Target, an acetyltransferase (GNAT) family protein from Streptomycetaceae: MSDSSPTPEPRISVLPHPAEAERISVCIDGREVGHLLLYYMTNDQHSEPCTFCEDWFVEEQYRKQGIGELLAREAIRKSREHGCYKVIANSRFGRDHVHRLLEACGYTKHGYEFRVDAGPAAP

Starting minibinder: MLRLESEDSFVFNGPDTAAVILRFRGPDGRRERLIIIRNLRDGPASDEELREILRRSLEAVGLLEAATDADLDEYVAAVRREIERVRAALS

A model of the two together, with the target as the first chain:
């Protein structure tokens, strides 16, 4: 009788992990002219959450009127109120005006973002 | 029910413009921030004008259905107070 039980292989478990989000909206004359989503994330290495900024939007005709700076500063203010230890904002290479805006608000360049596209389903 | 938890204001982008922040708690317990930009050179707005701006702003961000007419009256009063605080700070 041979025992063909295999050597135990590593198991992969995928478990949900909670996150909260908050939307900041800016309106002029009853029209939304910009918004930002803040995702508050936790991990096992810190007792405090961190903020990830997503879905930055400022209408083209309102750009250069300080709406982006307002959103970037409010992200810091809200993150501080939420007890977060850091705020992460990403910007593509070549977007120098966005980089200057973020640095003027107190953000610093910290590392590279890496991206892989996860769709589409069709080859 | 859309509950106003706090409000704030500051001078935005020069001496003629106020930013008013309304911090809401929505019916699902989520927190929302609505920032309304107002040019102070437009002069005093009537309560009806502010109410319409607020109604449209809340509709634009998906919060209007959670607010009653009495809630809107409360929000108008809060926005007016904050605009006057900004005016006073500039004088």
């Amino acid at each position: 009788m041979s025992d063909s039980s295999p050597t135990p292989e590593p198991r992969i478990s995928v478990l949900p992990h909670p996150a909260e989000a908050e939307r900041i909206s800016v309106c002029i004359d009853g029209r939304e002219v910009g918004h930002l989503l803040l995702y508050y994330m936790t991990n096992d290495q810190h007792s405090e959450p961190c903020t990830f900024c997503e879905d930055w939007f400022v209408e083209e005709q309102y750009r250069k009127q300080g709406i982006g700076e307002l959103l970037a500063r409010e992200a810091i203010r809200k993150s501080r109120e939420h007890g977060c230890y850091k705020v992460i904002a990403n910007s593509r290479f070549g977007r120098d005006h966005v980089h200057r805006l973020l640095e003027a608000c107190g953000y610093t360049k910290h590392g590279y973002e890496f991206r892989v596209d996860a769709g589409p389903a069709a080859p | 029910m859309l509950r106003l938890e706090s409000e704030d204001s500051f001078v935005f982008n020069g001496p003629d413009t106020a930013a008013v922040i309304l911090r809401f708690r929505g019916p699902d317990g989520r927190r929302e921030r609505l920032i309304i930009i107002r040019n102070l050179r437009d002069g005093p707005a009537s309560d009806e004008e502010l109410r319409e701006i607020l109604r449209r702003s809340l509709e634009a961000v998906g919060l209007l259905e959670a607010a009653t007419d009495a809630d809107l009256d409360e929000y108008v009063a809060a926005v007016r107070r904050e605009i006057e605080r900004v005016r006073a700070a500039l004088s």

Every structure and binding effect described here was predicted by computation, not measured.

## Candidate 1: I21R+I36S

Binder I21 (strand 2) grazed target E74, and binder I36 (strand 3) grazed target C27. Following I21R+I36S, the binder was predicted to bind far less tightly. No reliable pose emerged. Such light contacts explained little, but losing two hydrophobic strand residues may have destabilized the binder's sheet.

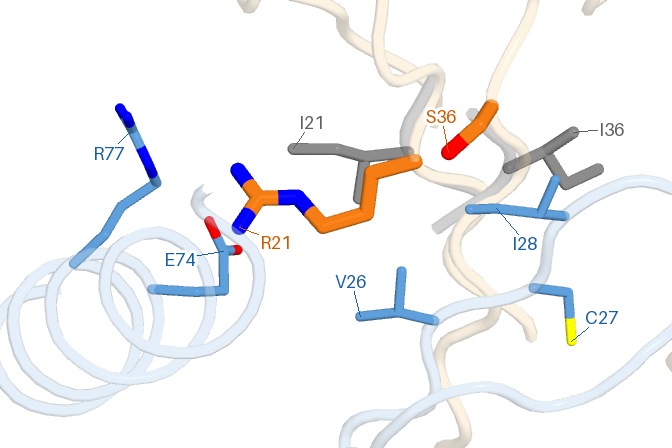
I21R+I36S overlaid on the earlier pose near target C27, E74 and R77, with old side chains gray, new ones orange and target residues blue. Only one of the repeated predictions is pictured each time, with dashes for its possible hydrogen bonds; the text counts only contacts that most of the models share.

## Candidate 2: F10M+A60S

Binder F10 (strand 1) packed against target L70, and binder A60 (helix 1) brushed target G30 and E32. Due to F10M+A60S, the modelled interaction was reinforced, and this candidate became the template.

M10 only skimmed target L70, E74 and R77. S60 lay against target R31 and hydrogen-bonded to the backbone of target E32, while binder D8 gained a salt bridge to target R77. The added polar contacts may have helped, though neither mutation was tested alone.

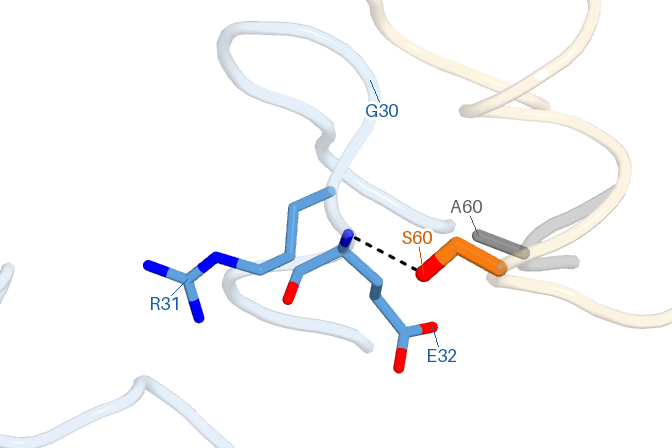
A60S beside target G30, R31 and E32.

## Candidate 3: E32Y+L34Y

On binder strand 3, E32 had marginal contact with target R23, and L34 rested on target S25 and C27. E32Y+L34Y likely disfavored complex formation strongly. The complex could not be placed with confidence, perhaps because bulky rings crowded the pairing of binder and target strands.

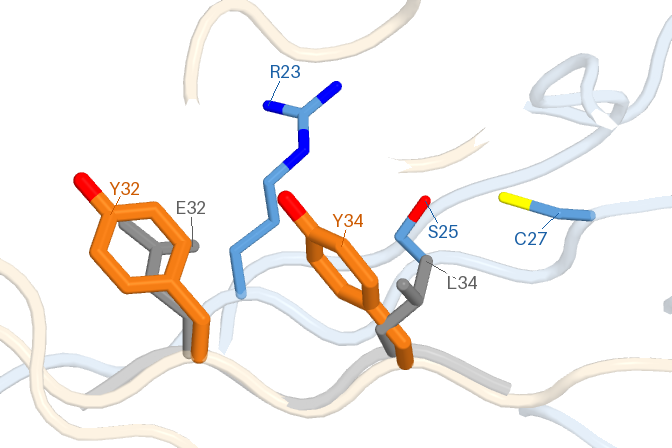
E32Y+L34Y near target R23, S25 and C27.

## Candidate 4: L34Y+I36W

Binder L34 covered target S25 and C27, and binder I36 just reached C27. Where L34Y+I36W was made, predicted affinity fell steeply. Again there was no dependable pose. Tyrosine at 34 was common to this candidate and the last, suggesting a poor fit there, although tryptophan could also have been too large.

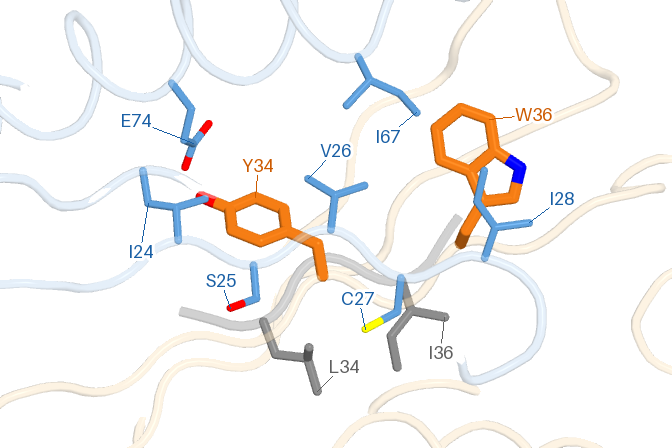
L34Y+I36W overlaid on the earlier pose beside target I24 through I28.

## Candidate 5: N13H+L34H

Binder loop residue N13 hydrogen-bonded to the backbone of target Q65, and binder L34 sat on target S25 and C27. Following N13H+L34H, binding was expected to be much weaker. The pose was unresolved. A polar ring may have replaced leucine poorly, and histidine may have missed asparagine's hydrogen bond.

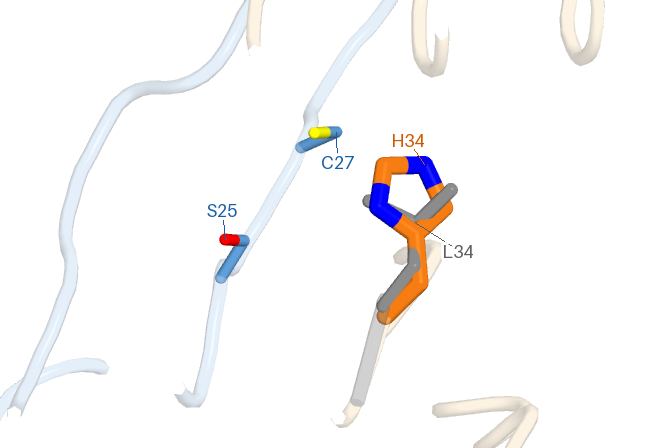
L34H next to target S25 and C27.

## Candidate 6: D8Q+M10F

On binder strand 1, D8 formed a salt bridge with target R77, and M10 lightly touched target L70, E74 and R77. Due to D8Q+M10F, the computed interaction was undermined.

Q8 made no lasting contact, while F10 packed on target L70, and binder R23 was no longer close to target R77. Better packing and relief of that repulsion apparently did not make up for the lost salt bridge.

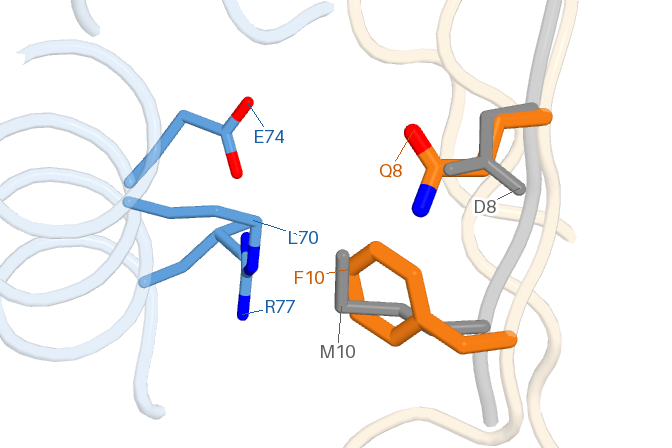
D8Q+M10F facing target L70, E74 and R77.

## Candidate 7: N13L+S57V

Binder N13 bonded to the backbone of target Q65. Binder S57 (helix 1) lay against target C27 and shared a backbone hydrogen bond with target G30. N13L+S57V likely disfavored complex formation by a wide margin. No credible pose was found. Leucine has no side-chain hydrogen-bonding group, and branched valine may have crowded the helix's close approach.

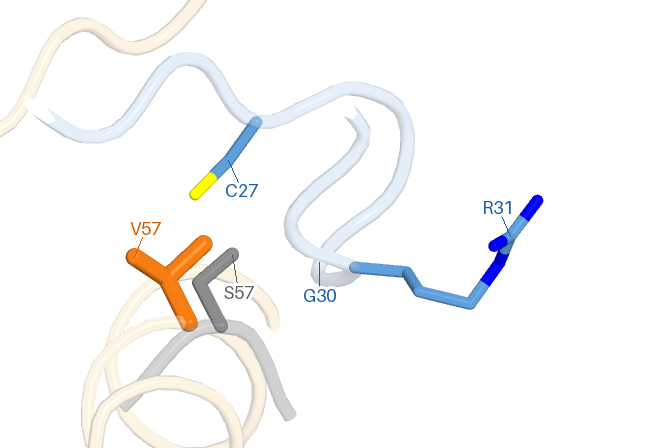
S57V near target C27, G30 and R31.

## Candidate 8: R31K+E32N

Binder R31 (strand 3) formed a salt bridge with target E20, packed on target E22, bonded backbone to backbone with target R23 and lay near the like-charged target K78. Binder E32 grazed target R23. Where R31K+E32N was made, predicted affinity slipped.

K31 kept those contacts except the salt bridge, and N32 only brushed target E22 and R23. Binder D8 also lost its bridge to target R77. Arginine's longer reach and broader charged group may have suited target E20 better.

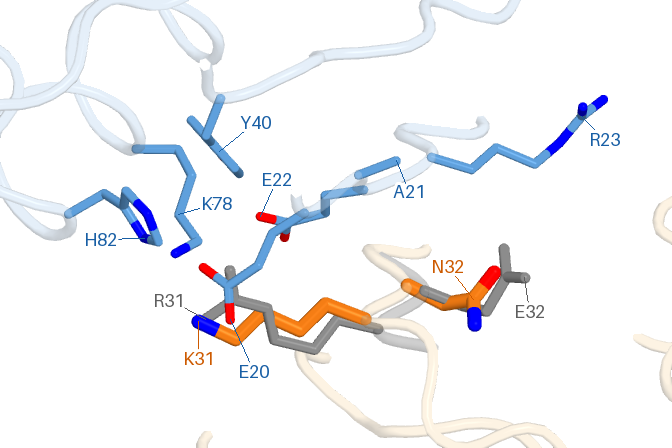
R31K+E32N among target E20, E22, R23 and K78.

## Candidate 9: F12Y+S60F

Binder loop residue F12 packed on target G66, I67 and L70, and binder S60 contacted target R31 and the backbone of target E32. Following F12Y+S60F, the binder was predicted to hold the target far more loosely. The model gave no trustworthy pose. Phenylalanine at 60 removed a hydrogen-bonding hydroxyl and added bulk, while tyrosine's hydroxyl may have suited the nonpolar patch poorly.

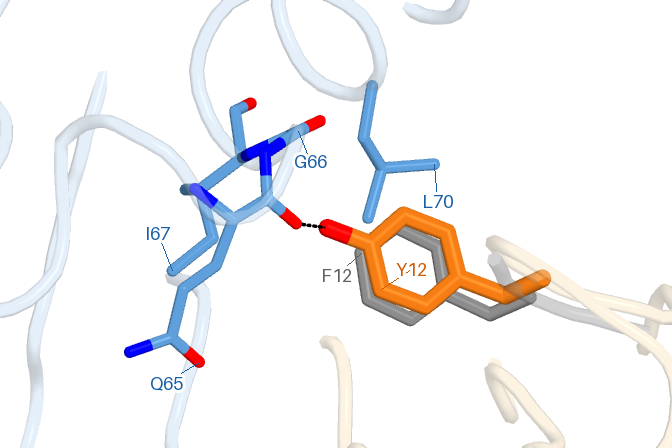
F12Y at target Q65, G66, I67 and L70.

## Candidate 10: R33Y+L34R

Binder R33 (strand 3) formed salt bridges with target E22, E74 and E81, and backbone hydrogen bonds with target R23 and S25. It packed on target I24, E74 and K78, close to the positive charges of target R77 and K78. Binder L34 lay on target S25 and C27.

Due to R33Y+L34R, the modelled interaction was severely undermined. No convincing pose remained. A ring in a highly charged site, or a charge in place of leucine's packing, could each have been responsible.

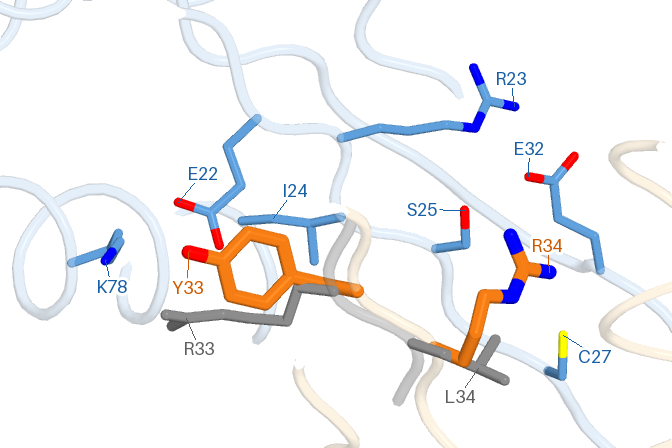
R33Y+L34R overlaid on the earlier pose near target E22, I24, S25, C27 and K78.

## Candidate 11: E32D+I35R

Binder E32 skimmed target R23. Binder I35 (strand 3) packed on target I24, V26 and L70 and made backbone hydrogen bonds with target S25 and C27. E32D+I35R likely made complex formation much less favorable. The pose became uncertain. Arginine at 35 was the more plausible cause, since it would put a charge into the hydrophobic seam between the target's strand and helix.

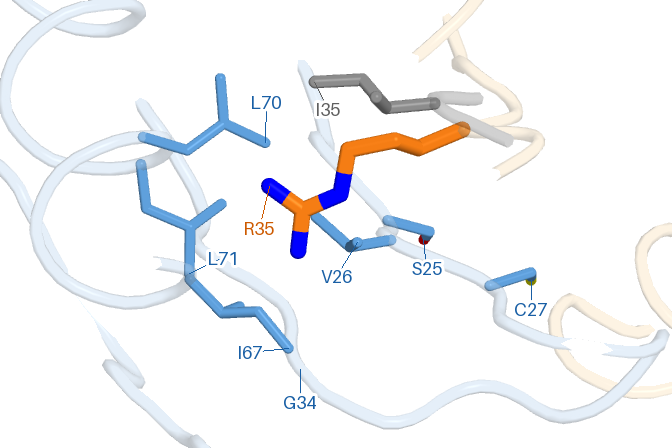
I35R overlaid on the earlier pose near target V26, C27, I67 and L70.

## Candidate 12: I21P+S57M

Binder I21 lightly touched target E74 and R77, and binder S57 sat against target C27 and G30. Where I21P+S57M was made, computed affinity dropped sharply. No firm pose was obtained. Proline lacks the backbone NH used in sheet pairing, and methionine, like valine earlier, may have been too big for position 57.

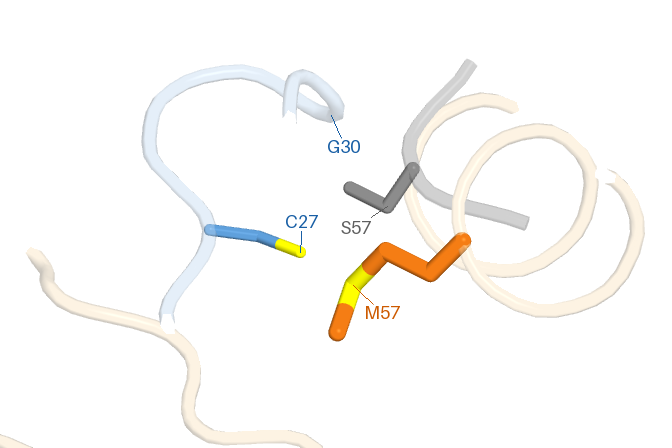
S57M beside target C27 and G30.

## Candidate 13: F12T+R33E

Binder F12 covered target G66, I67 and L70. Binder R33 bridged to target E22, E74 and E81 but lay near the positive target R77 and K78. Following F12T+R33E, the binder was predicted to bind far more tightly, and this became the template.

T12 had no persistent contact, and binder N13 lost its bond to target Q65. E33 kept the backbone bonds and packing and formed a salt bridge with target K78, despite lying near target E22 and E74. Binder R23 also now lay near target K78. With the loop losing contacts, the charge reversal was the likelier source of the gain, suggesting that the target's basic residues mattered more here than its acidic ones.

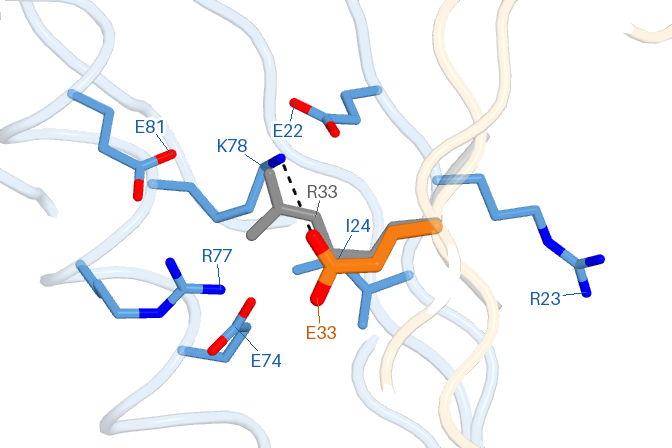
R33E among target E22, E74, R77, K78 and E81.

## Candidate 14: G26L+E33R

Binder G26 (strand 2) had no stable target contact, and binder E33 paired with target K78. Due to G26L+E33R, the predicted interaction was greatly weakened.

L26 made no steady contact either. R33 regained its bridges to target E22, E74 and E81 but again faced K78 with like charge. Binder N13 recovered its bond to target Q65, and binder R23 no longer neighbored target K78. However, hydrogen bonds from binder R31 to target H82 and from binder R56 to the target D29 backbone disappeared. This fitted a preference for acid at 33, though replacing glycine could also have strained the fold.

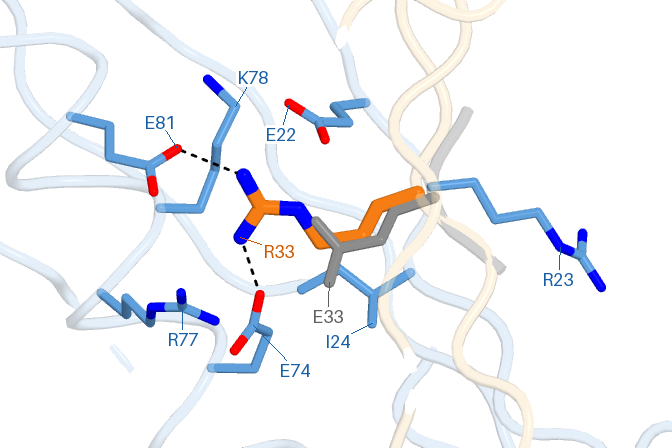
E33R near target E22, E74, R77, K78 and E81.

## Candidate 15: E32H+E33R

Binder E32 brushed target E22 and R23, and binder E33 held the salt bridge to target K78. E32H+E33R likely disfavored complex formation heavily. No reliable pose was produced. Arginine at 33 had been compatible with a pose before, so histidine at 32 probably added to the cost of reversing the charge.

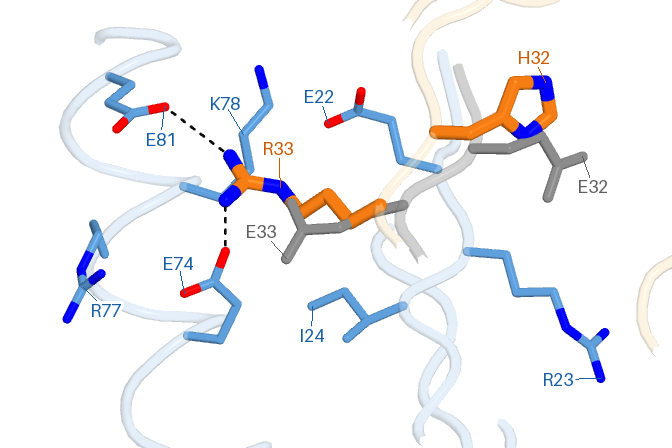
E32H+E33R near target E22, R23, E74 and K78.

## Candidate 16: M10F+E33Q

In this template, binder M10 packed on target L70, and binder E33 paired with target K78. Where M10F+E33Q was made, modelled affinity declined.

F10 still packed on target L70. Q33 preserved the backbone bonds and packing and hydrogen-bonded to target E74 and K78, but could form no salt bridge. Because glutamine is nearly glutamate's shape, the result pointed toward charge, although M10F may have contributed.

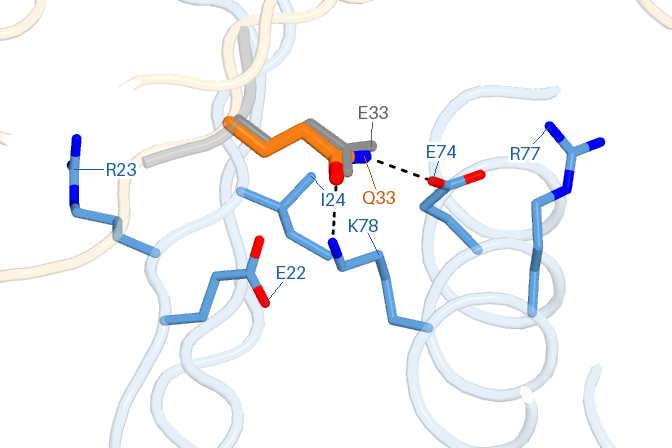
E33Q beside target I24, E74 and K78.

## Candidate 17: R23Y+S60R

Binder R23 (strand 2) lay near the like-charged target R77 and K78. Binder S60 touched target R31 and bonded to the target E32 backbone. Following R23Y+S60R, much looser binding was expected. The pose could not be established. Tyrosine should have eased the repulsion, so suspicion fell on arginine at 60, a large cation beside target R31.

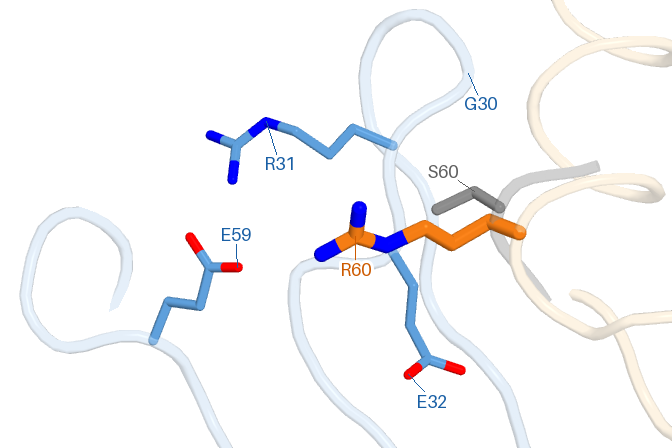
S60R near target G30, R31 and E32.

## Candidate 18: T12F+R23D

Binder T12 made no lasting contact, and binder R23 still faced target R77 and K78. Due to T12F+R23D, the computed interaction was reinforced, and this candidate became the template.

F12 again packed on target G66, I67 and L70, and binder N13 regained its bond to the target Q65 backbone. D23 formed a salt bridge with target K78, though near the acidic target E22 and E81. Restored loop packing and the switch from repulsion to attraction could both have helped.

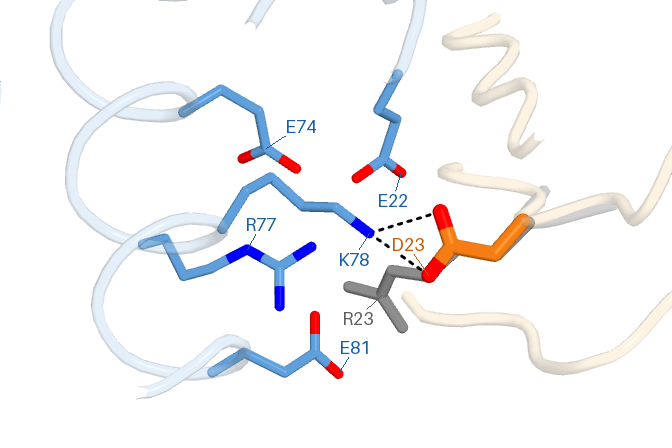
R23D near target E22, R77, K78 and E81.

## Candidate 19: F12L+E33K

Binder F12 packed on target G66, I67 and L70, and binder E33 now bridged to both target R77 and K78. F12L+E33K likely disfavored complex formation markedly.

L12 reached only target L70. K33 kept the backbone bonds and formed a salt bridge with target E74, but set a positive charge beside target R77 and K78. As with arginine, pairing with an acid seemed not to offset that repulsion, and the reduced loop packing may have added to the loss.

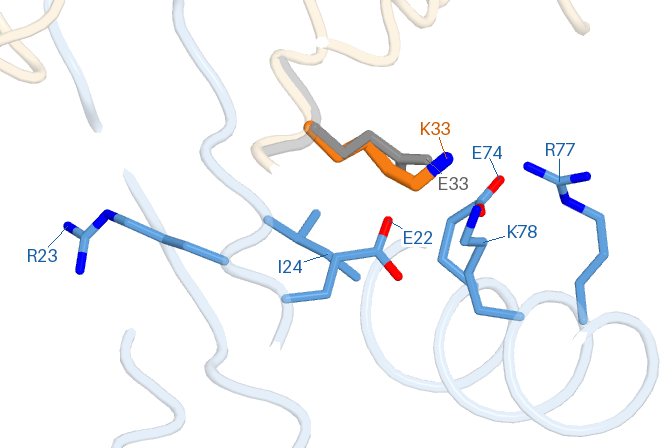
E33K among target E74, R77 and K78.

## Final design and what the predictions favor

Candidate 18 was the best overall. It carried F10M+R23D+R33E+A60S, had a confidently modelled interface and was predicted to bind far better than the starting binder.

Final sequence: MLRLESEDSMVFNGPDTAAVILDFRGPDGRREELIIIRNLRDGPASDEELREILRRSLESVGLLEAATDADLDEYVAAVRREIERVRAALS

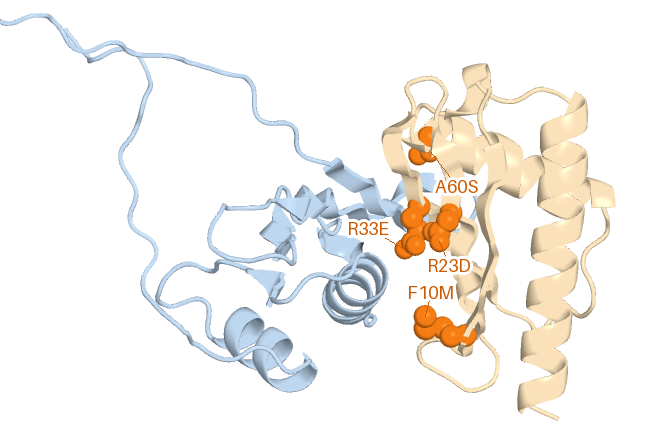
The final complex, with the target pale blue, the binder pale orange and side chains that differ from the start shown as orange spheres.

Mutations were always made in pairs, so preferences at single positions remained inferences. The predictions favored a binder strand paired through backbone hydrogen bonds at 31, 33, 35 and 37 with target R23, S25 and C27. Hydrophobic side chains supported that pairing: binder L34 on target C27, binder I35 on target I24, V26 and L70, and binder I37 on target V26 and I28.

Along the target helix, the predictions favored acids facing R77 and K78, most clearly glutamate at binder 33, together with aspartate at 23. Arginine suited binder 31, where it reached target E20 and H82. Near target Q65 to L70, the best design used methionine at 10, phenylalanine at 12 and asparagine at 13, although a large predicted gain had been possible without the contacts of 12 and 13. On binder helix 1, small serines at 57 and 60 fitted against target C27 and the stretch from G30 to E32, flanked by the packing of binder R56 and V61.

The predictions argued against positive charge at binder 33, aromatic or charged replacements at 34, arginine at 35, larger side chains at 57 and 60, and loss of the hydrophobic strand residues at 21 and 36.